# Side-chain preferences at a minibinder interface with dihydroneopterin aldolase

The surface covered by the binder was formed by two segments of 7,8-dihydroneopterin aldolase from Oceanospirillales. One ran through a short helix bearing a tryptophan and a glutamine. The other led from a strand into a largely nonpolar loop that offered backbone hydrogen-bonding groups and an aspartate. Two helices of the 93-residue minibinder lay against this surface.

Target sequence: MDKVFIRGLKIETVIGVFAWEKQVQQPLIFDLTMDWDITKAAETDDLAYALNYAAVSDRVIEFVQGNQYDLLERLLVQLAETLRTEFSISKIKIRVEKPAVAPDAIAVGLEIERG

Starting binder sequence: PSAEEKALLAKRAPLRKLRRDRYDGFMALMAGIVDYFDGLREANKGDGKLADQYKQMMRATLTAVLKRRTAFSAILNGLISAVEDQIDAVRNQ

This is the structural model for those sequences.
């Protein structure tokens, strides 16, 4: 299956369980991979048949900044279901990183796949 | 492990300890800042304008501390990464 991807989408948002985390924005970095058959867009050169990845990016920013979650797990599951439904995406893989959460790690994060 | 690898591990150990200790220090500092300003906001809950000013001060202070934690971690991560590259090179000989 052909795939459309968004890589390195950096979003500042309130995230985490610690009291100080509720007071500041922290960066999250998202990578998305979405199953999308690109054949008709390629045959026609018509944008109407392409997955609008600019619109997907805008929706991710809106979702992440419009909702306050304590856990990355809840955020990512809710985001995946929202995007699949709203953009008619059959299968989505989302990876999120939260930098500087552990002193001995560059980042912590998770990756889910739905579809 | 070789004598060269052991020397590199001995060089890395204090850098890792410093990174962890200062990270924990930053975390404790941020928790203390919240406690301090929450105390001021509670003591002044009858003055909404002043309580809001303390909340704004708290947020600005936490943002500045977080920026310093990020910068410090980046410096230490760079130093540790350089030593770890040398360890990997020795292990691949």
């Amino acid at each position: 299956m052909d795939k459309v991807f968004i890589r390195g989408l950096k979003i500042e948002t309130v995230i985490g369980v610690f009291a100080w985390e509720k007071q500041v924005q922290q960066p999250l970095i998202f990578d998305l991979t979405m199953d999308w058959d690109i054949t008709k867009a390629a045959e026609t050169d018509d944008l109407a048949y392409a997955l609008n990845y600019a619109a997907v990016s805008d929706r991710v920013i809106e979702f992440v900044q419009g909702n306050q979650y304590d856990l990355l797990e809840r955020l990512l599951v809710q985001l995946a279901e929202t995007l699949r439904t709203e953009f008619s995406i059959s299968k989505i893989k989302i990876r999120v990183e939260k930098p500087a959460v552990a002193p001995d790690a560059i980042a912590v994060g998770l990756e889910i796949e739905r579809g | 492990p070789s004598a060269e690898e052991k020397a590199l591990l001995a060089k890395r150990a204090p850098l890792r300890k410093l990174r962890r200790d200062r990270y924990d220090g930053f975390m404790a500092l941020m928790a203390g800042i919240v406690d301090y300003f929450d105390g001021l906001r509670e003591a002044n809950k009858g003055d909404g304008k002043l309580a809001d000013q303390y909340k704004q001060m708290m947020r600005a202070t936490l943002t500045a501390v977080l920026k310093r934690r990020t910068a410090f971690s980046a410096i230490l991560n760079g130093l540790i990464s350089a030593v770890e590259d040398q360890i990997d090179a020795v292990r691949n000989q």

In the starting complex, binder residues M27, M30, V34, L62 and L66 gathered around target W20, while binder M58 and R59 met target Q23. Along the target loop, binder Y23 and R69 hydrogen-bonded to the backbone, and binder R19 and R20 formed salt bridges with D104.

Each mutant was made from, and compared with, the best binder so far, termed the incumbent. All structures and changes in binding were computational predictions, and none was checked by experiment.

## The loop backbone and the Q23–V24 edge

Once R69H was made, the binder was predicted to grip the target about as tightly as the starting design, which remained the incumbent. Histidine at this second-helix position preserved the hydrogen bond to the backbone of target A100, suggesting that the bond did not require the length or charge of arginine. Elsewhere, binder R19 exchanged its salt bridge with target D104 for a packing contact.

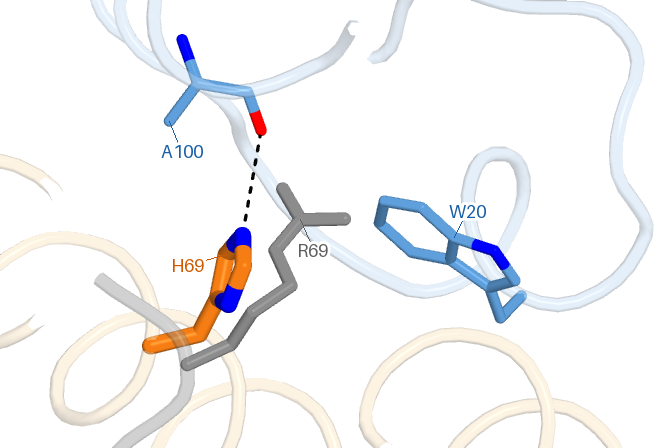
R69H beside target W20 and A100, with the old side chain in gray, the new one in orange and target residues in blue. Only one of the repeated predictions is pictured each time, with dashes for its possible hydrogen bonds; the discussion ignores those that don't recur across predictions.

With Y23I, M30S and N77D, the modelled hold on the target loosened sharply, and the mutant was discarded. No reliable bound arrangement emerged. Binder Y23 had bonded to the backbone of target A100 and V101 and rested on P103, while binder M30 had lain against target W20; N77 had lacked a steady partner. Shrinking side chains at both target segments plausibly caused the loss, although no mutation was isolated.

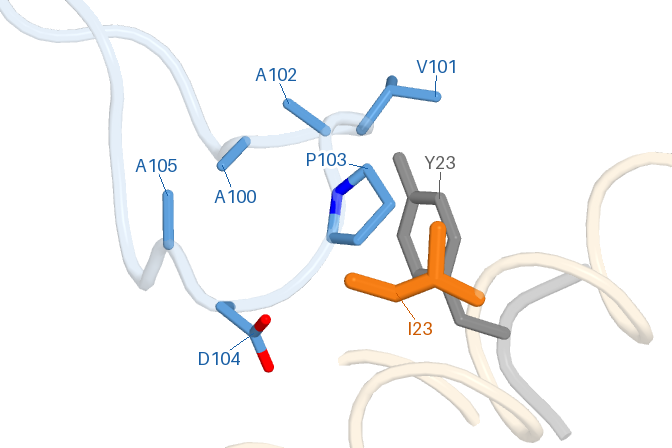
Y23I beside the target loop from A100 to A105.

The model indicated that K55L strengthened the interface, and this mutant became the incumbent. Both lysine and leucine at this second-helix position only grazed target Q23, so the local contacts did not explain the gain. Binder F26 newly settled against target W20, which may reflect a small adjustment in how the helices sat.

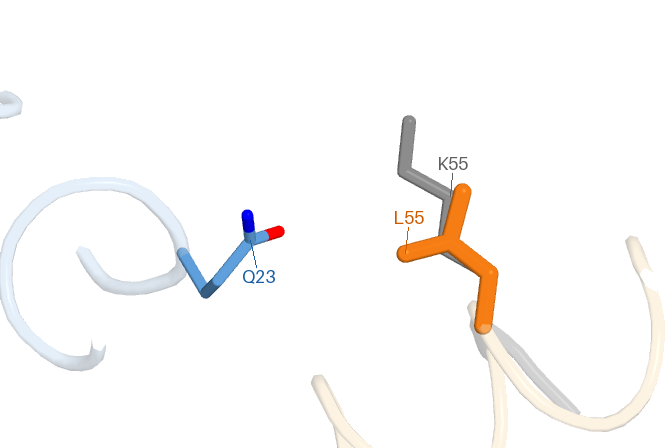
K55L near target Q23.

Once T63Y, L66V and N77L were introduced into the second helix, the predicted grip was far looser than the incumbent's, and they were dropped. The binder could no longer be placed with confidence. Its L66 had packed against target W20 and V24, whereas T63 and N77 had merely brushed target V24 and I106, respectively. A shorter, β-branched valine or a crowding tyrosine could have been responsible.

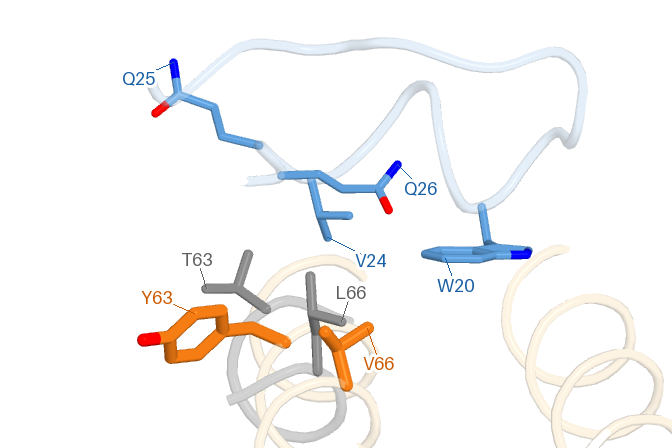
L66V and T63Y with target W20, V24, Q25 and Q26.

## The first helix and its flanks

With D24Y, the computed hold was essentially unchanged, and the incumbent stood. The aspartate on the binder's first helix had made no stable contact, whereas tyrosine reached target P103. Aromatic rings often stack well on proline, but here the added contact brought no evident benefit.

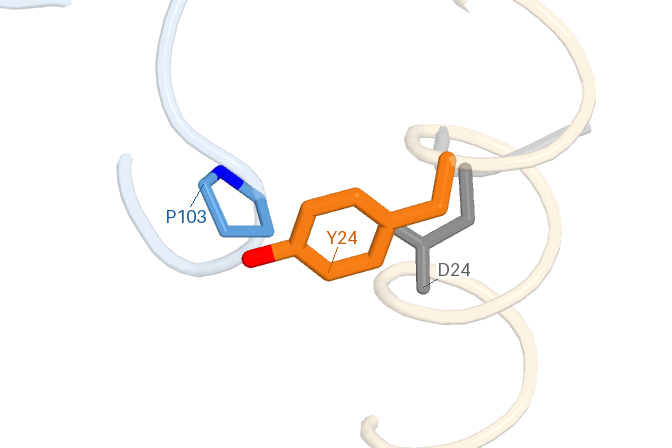
D24Y next to target P103.

According to the model, L40K left the interface intact without improving it, and it was not retained. Neither side chain engaged the target from this first-helix position, which probably explains why a charge was tolerated.

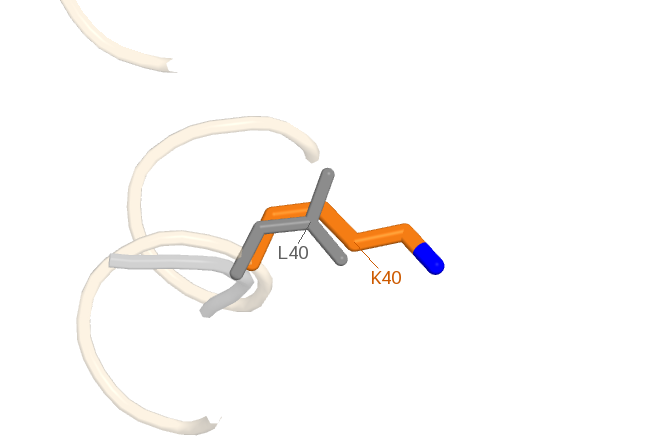
L40K, with no target residue close enough to be drawn.

Once M27R, L40K and L79K were combined, the binder was expected to grip far more loosely, and the mutant was rejected. No dependable complex was obtained. Of the replaced residues, only M27 had contacted the target, at F18 and W20. Since L40K alone had been neutral, the likelier causes were a bulky, charged arginine at that aromatic patch or a disturbance of the binder's own packing by L79K.

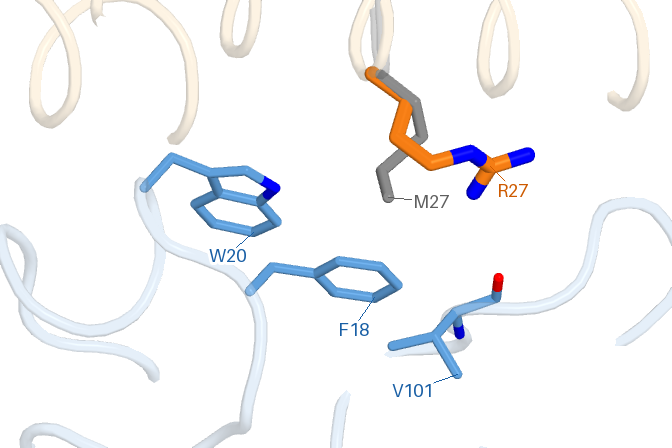
M27R laid onto the earlier design's pose, with target F18, W20 and V101.

## The strand prolines, W20 and D104

With T70L, the predicted hold tightened, and the mutant became the incumbent, now carrying K55L and T70L. Threonine had made no lasting contact from the second helix, but leucine reached target P27, P99 and A100. The longer aliphatic side chain presumably covered a nonpolar ledge that threonine had left open. Binder R16 also gained a salt bridge to target D104, although binder Y23 lost its hydrogen bond to target V101.

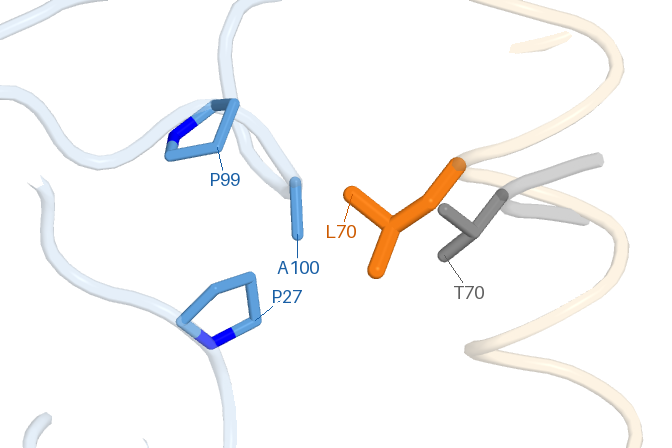
T70L with target P27, P99 and A100.

The calculation suggested that L18T left the interface about as strong as before, so the incumbent was kept. Neither residue at this first-helix position had a steady target partner. The neighbouring binder R19 lost a backbone hydrogen bond to target D104, and binder R20 its contact with target P103, at no apparent cost.

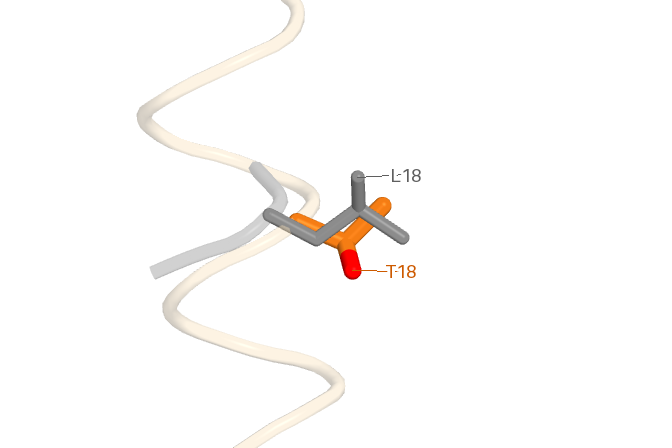
L18T, with no target residue near enough to appear.

Once F26D was made, the modelled grip was looser than the incumbent's, and the mutation was set aside. Phenylalanine had leaned on target W20 from the first helix, and aspartate made no equivalent contact. A small carboxylate is a poor partner for an indole face, which probably contributed. Binder R16 and R19 also lost their salt bridges to target D104, so the effect may not have been purely local.

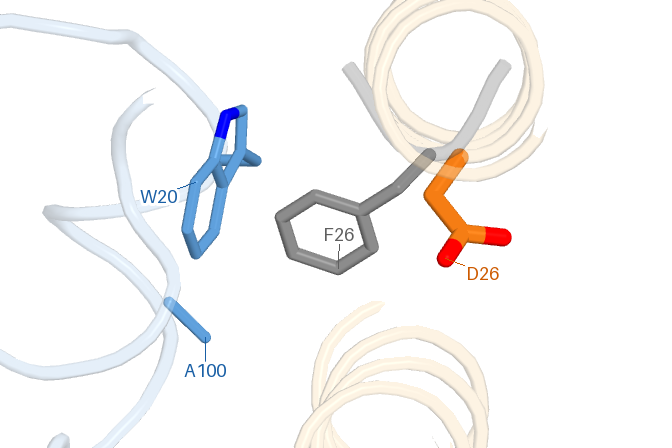
F26D with target W20 and A100.

With R16Y, R19D and F26L, all on the first helix, the computed hold loosened greatly, and none was carried forward. The binding geometry became uncertain. Both binder arginines had paired with target D104, so the mutations removed complementary charges and put a like charge in place of one. Repulsion was a reasonable explanation, but it could not be separated from the loss of the binder's F26 ring against target W20.

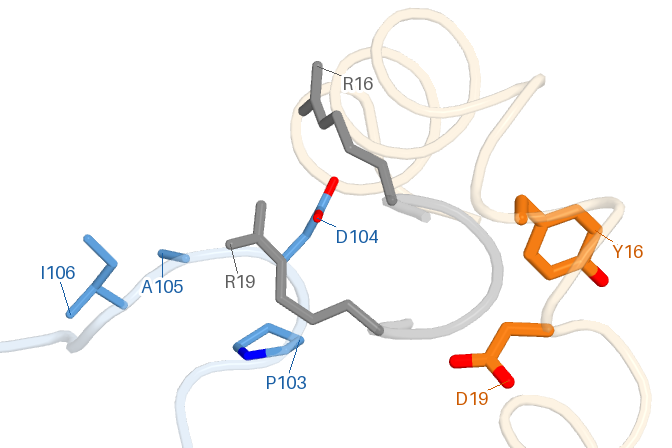
R19D and R16Y laid onto the earlier design's pose, with target P103, D104, A105 and I106.

## The A100–I106 loop and the aromatic patch

The model indicated that D24Y, R69H and F72I together strengthened the interface, and all three passed into the incumbent. Binder Y24 lay on target P103, and binder H69 both bonded to and packed against target A100, while giving up the arginine's bond to A102. Position 72 had no steady target contact before or after. Binder Y23 recovered its hydrogen bond to target V101, although binder R16 and R19 lost their salt bridges to D104.

D24Y and R69H had each been neutral in earlier backgrounds, and F72I was never tested alone. The combination may have fitted the loop more closely, but no single mutation could be credited.

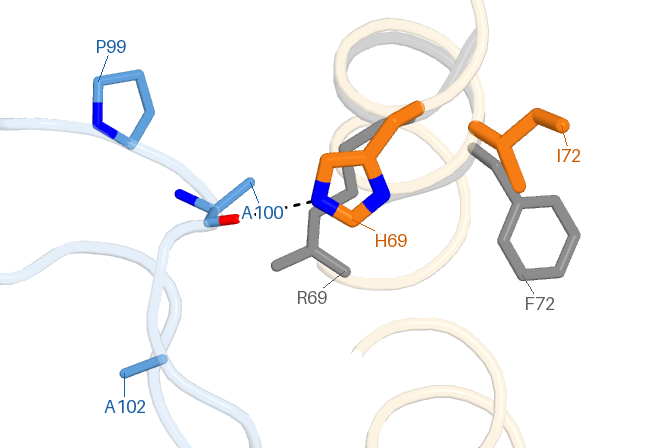
R69H and F72I with target P99, A100 and A102.

Once M27S was made, the binder was predicted to grip about as tightly as the incumbent, which was retained. Serine gave up the methionine's contacts with target F18 and W20, while binder R16 and R19 regained salt bridges to target D104, perhaps in compensation. This tolerance suggested that the earlier M27R-containing mutant had suffered from something other than the absence of methionine.

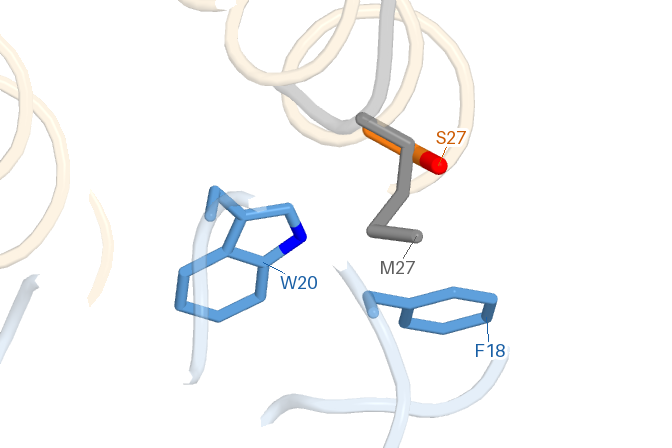
M27S facing target F18 and W20.

With S73K, the modelled hold stayed much the same, and the mutation was not adopted. Serine had only skimmed target A100 from the second helix, whereas lysine bonded to the backbone of target P99, A102 and A105 and touched I106. The cost of stripping water from its charged tip may have offset these gains, as may the loss of binder Y23's bond to target V101.

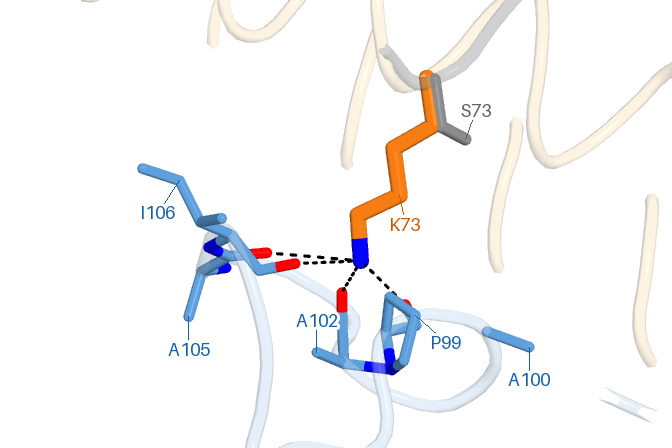
S73K among target P99, A100, A102, A105 and I106.

In the model, N77S left the interface intact, and the incumbent again stood. Serine touched target I106 from the second helix, as asparagine had, and no other contact changed. Either small polar side chain appeared adequate there.

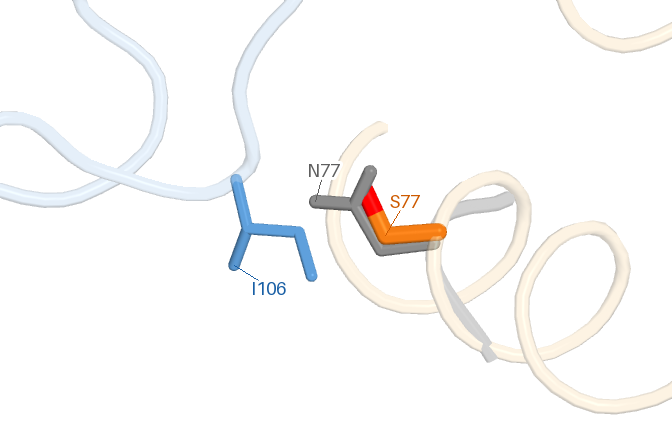
N77S beside target I106.

Once R20W, Y23V and L62V were made, the expected grip was far looser, and the mutant was discarded. Binder W20 reached target P103 but forfeited the arginine's salt bridge to D104. Binder V23 still lay along the target loop, yet had no hydroxyl to bond with V101, and binder V62 kept target W20 and V24 but lost Q23. Binder H69 also lost its bond to target A100. Nonpolar contact seemed a poor substitute for these polar interactions, although each mutation's share was unresolved.

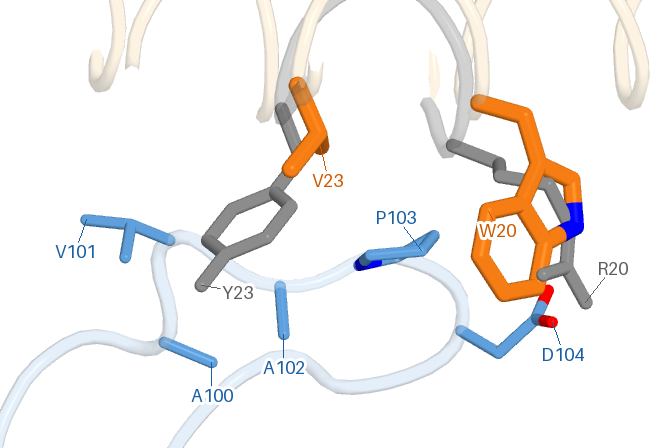
Y23V and R20W along the target loop from A100 to D104.

## The periphery and Q23

With D21K, the predicted hold was effectively unchanged, and the incumbent was kept. Neither residue made a stable target contact from this first-helix position, so the reversed charge probably lay too far from the target to matter.

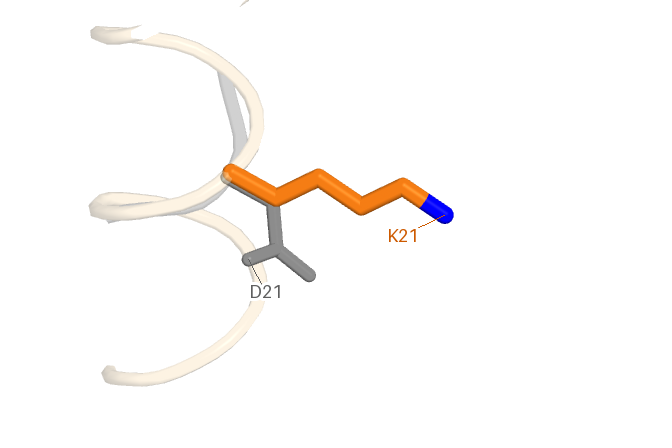
D21K, with no target residue close enough to be shown.

The model indicated that R59L weakened the interface, and it was not retained. Leucine still packed against target Q23 from the second helix but could not reproduce the arginine's hydrogen bond to it, and binder L62 lost contact with target W20. The glutamine amide therefore appeared to favor a polar partner over packing alone.

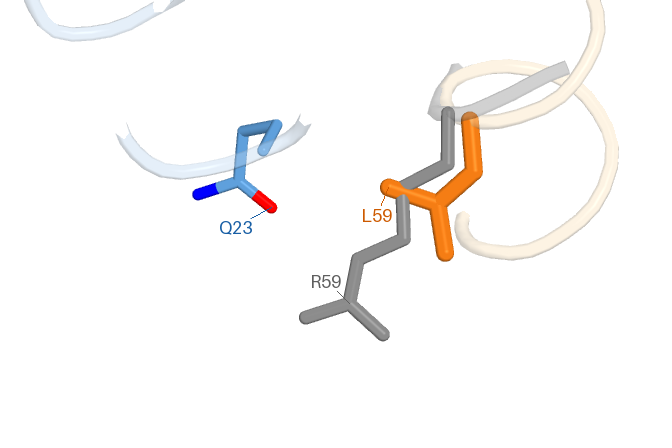
R59L opposite target Q23.

## The interface as a whole

The best design of the series carried D24Y, K55L, R69H, T70L and F72I. It was predicted to bind far better than the starting design, and its interface was modelled with confidence.

Final binder sequence: PSAEEKALLAKRAPLRKLRRDRYYGFMALMAGIVDYFDGLREANKGDGKLADQYLQMMRATLTAVLKRHLAISAILNGLISAVEDQIDAVRNQ

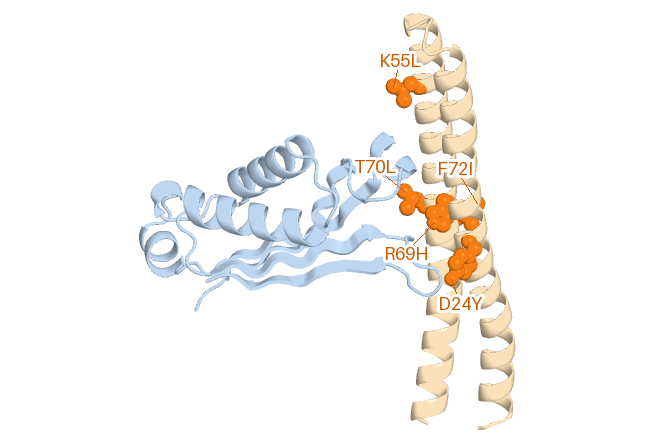
The final complex, with the target in pale blue, the binder in pale orange and side chains that differ from the start as orange spheres.

The predictions favored a hydrophobic cradle around target W20 and V24, supplied by binder F26, M27, M30, V34, L62 and L66. Within it, position 26 preferred the aromatic ring to aspartate, whereas position 27 tolerated serine. Leucine was favored at binder position 70, where it reached the nonpolar ledge at target P27, and at position 55, for reasons the contacts left unclear.

Around this core, the favored design placed binder R59 as a hydrogen-bond partner for target Q23 and binder R20 as a positive charge opposite target D104. Binder Y23 and either histidine or arginine at position 69 engaged the backbone of the target loop. Binder Y24 covered target P103, although it accompanied a predicted gain only alongside R69H and F72I.

The predictions argued against an acid at binder position 26 and against a purely nonpolar side chain at 59. Less certainly, because the mutations came in groups, they disfavored β-branched replacements at 23, 62 and 66, serine at 30, arginine at 27, and removal of the arginines facing target D104. Single mutations at the non-contacting positions 18, 21 and 40 made little difference, and S73K showed that additional hydrogen bonds did not necessarily tighten predicted binding.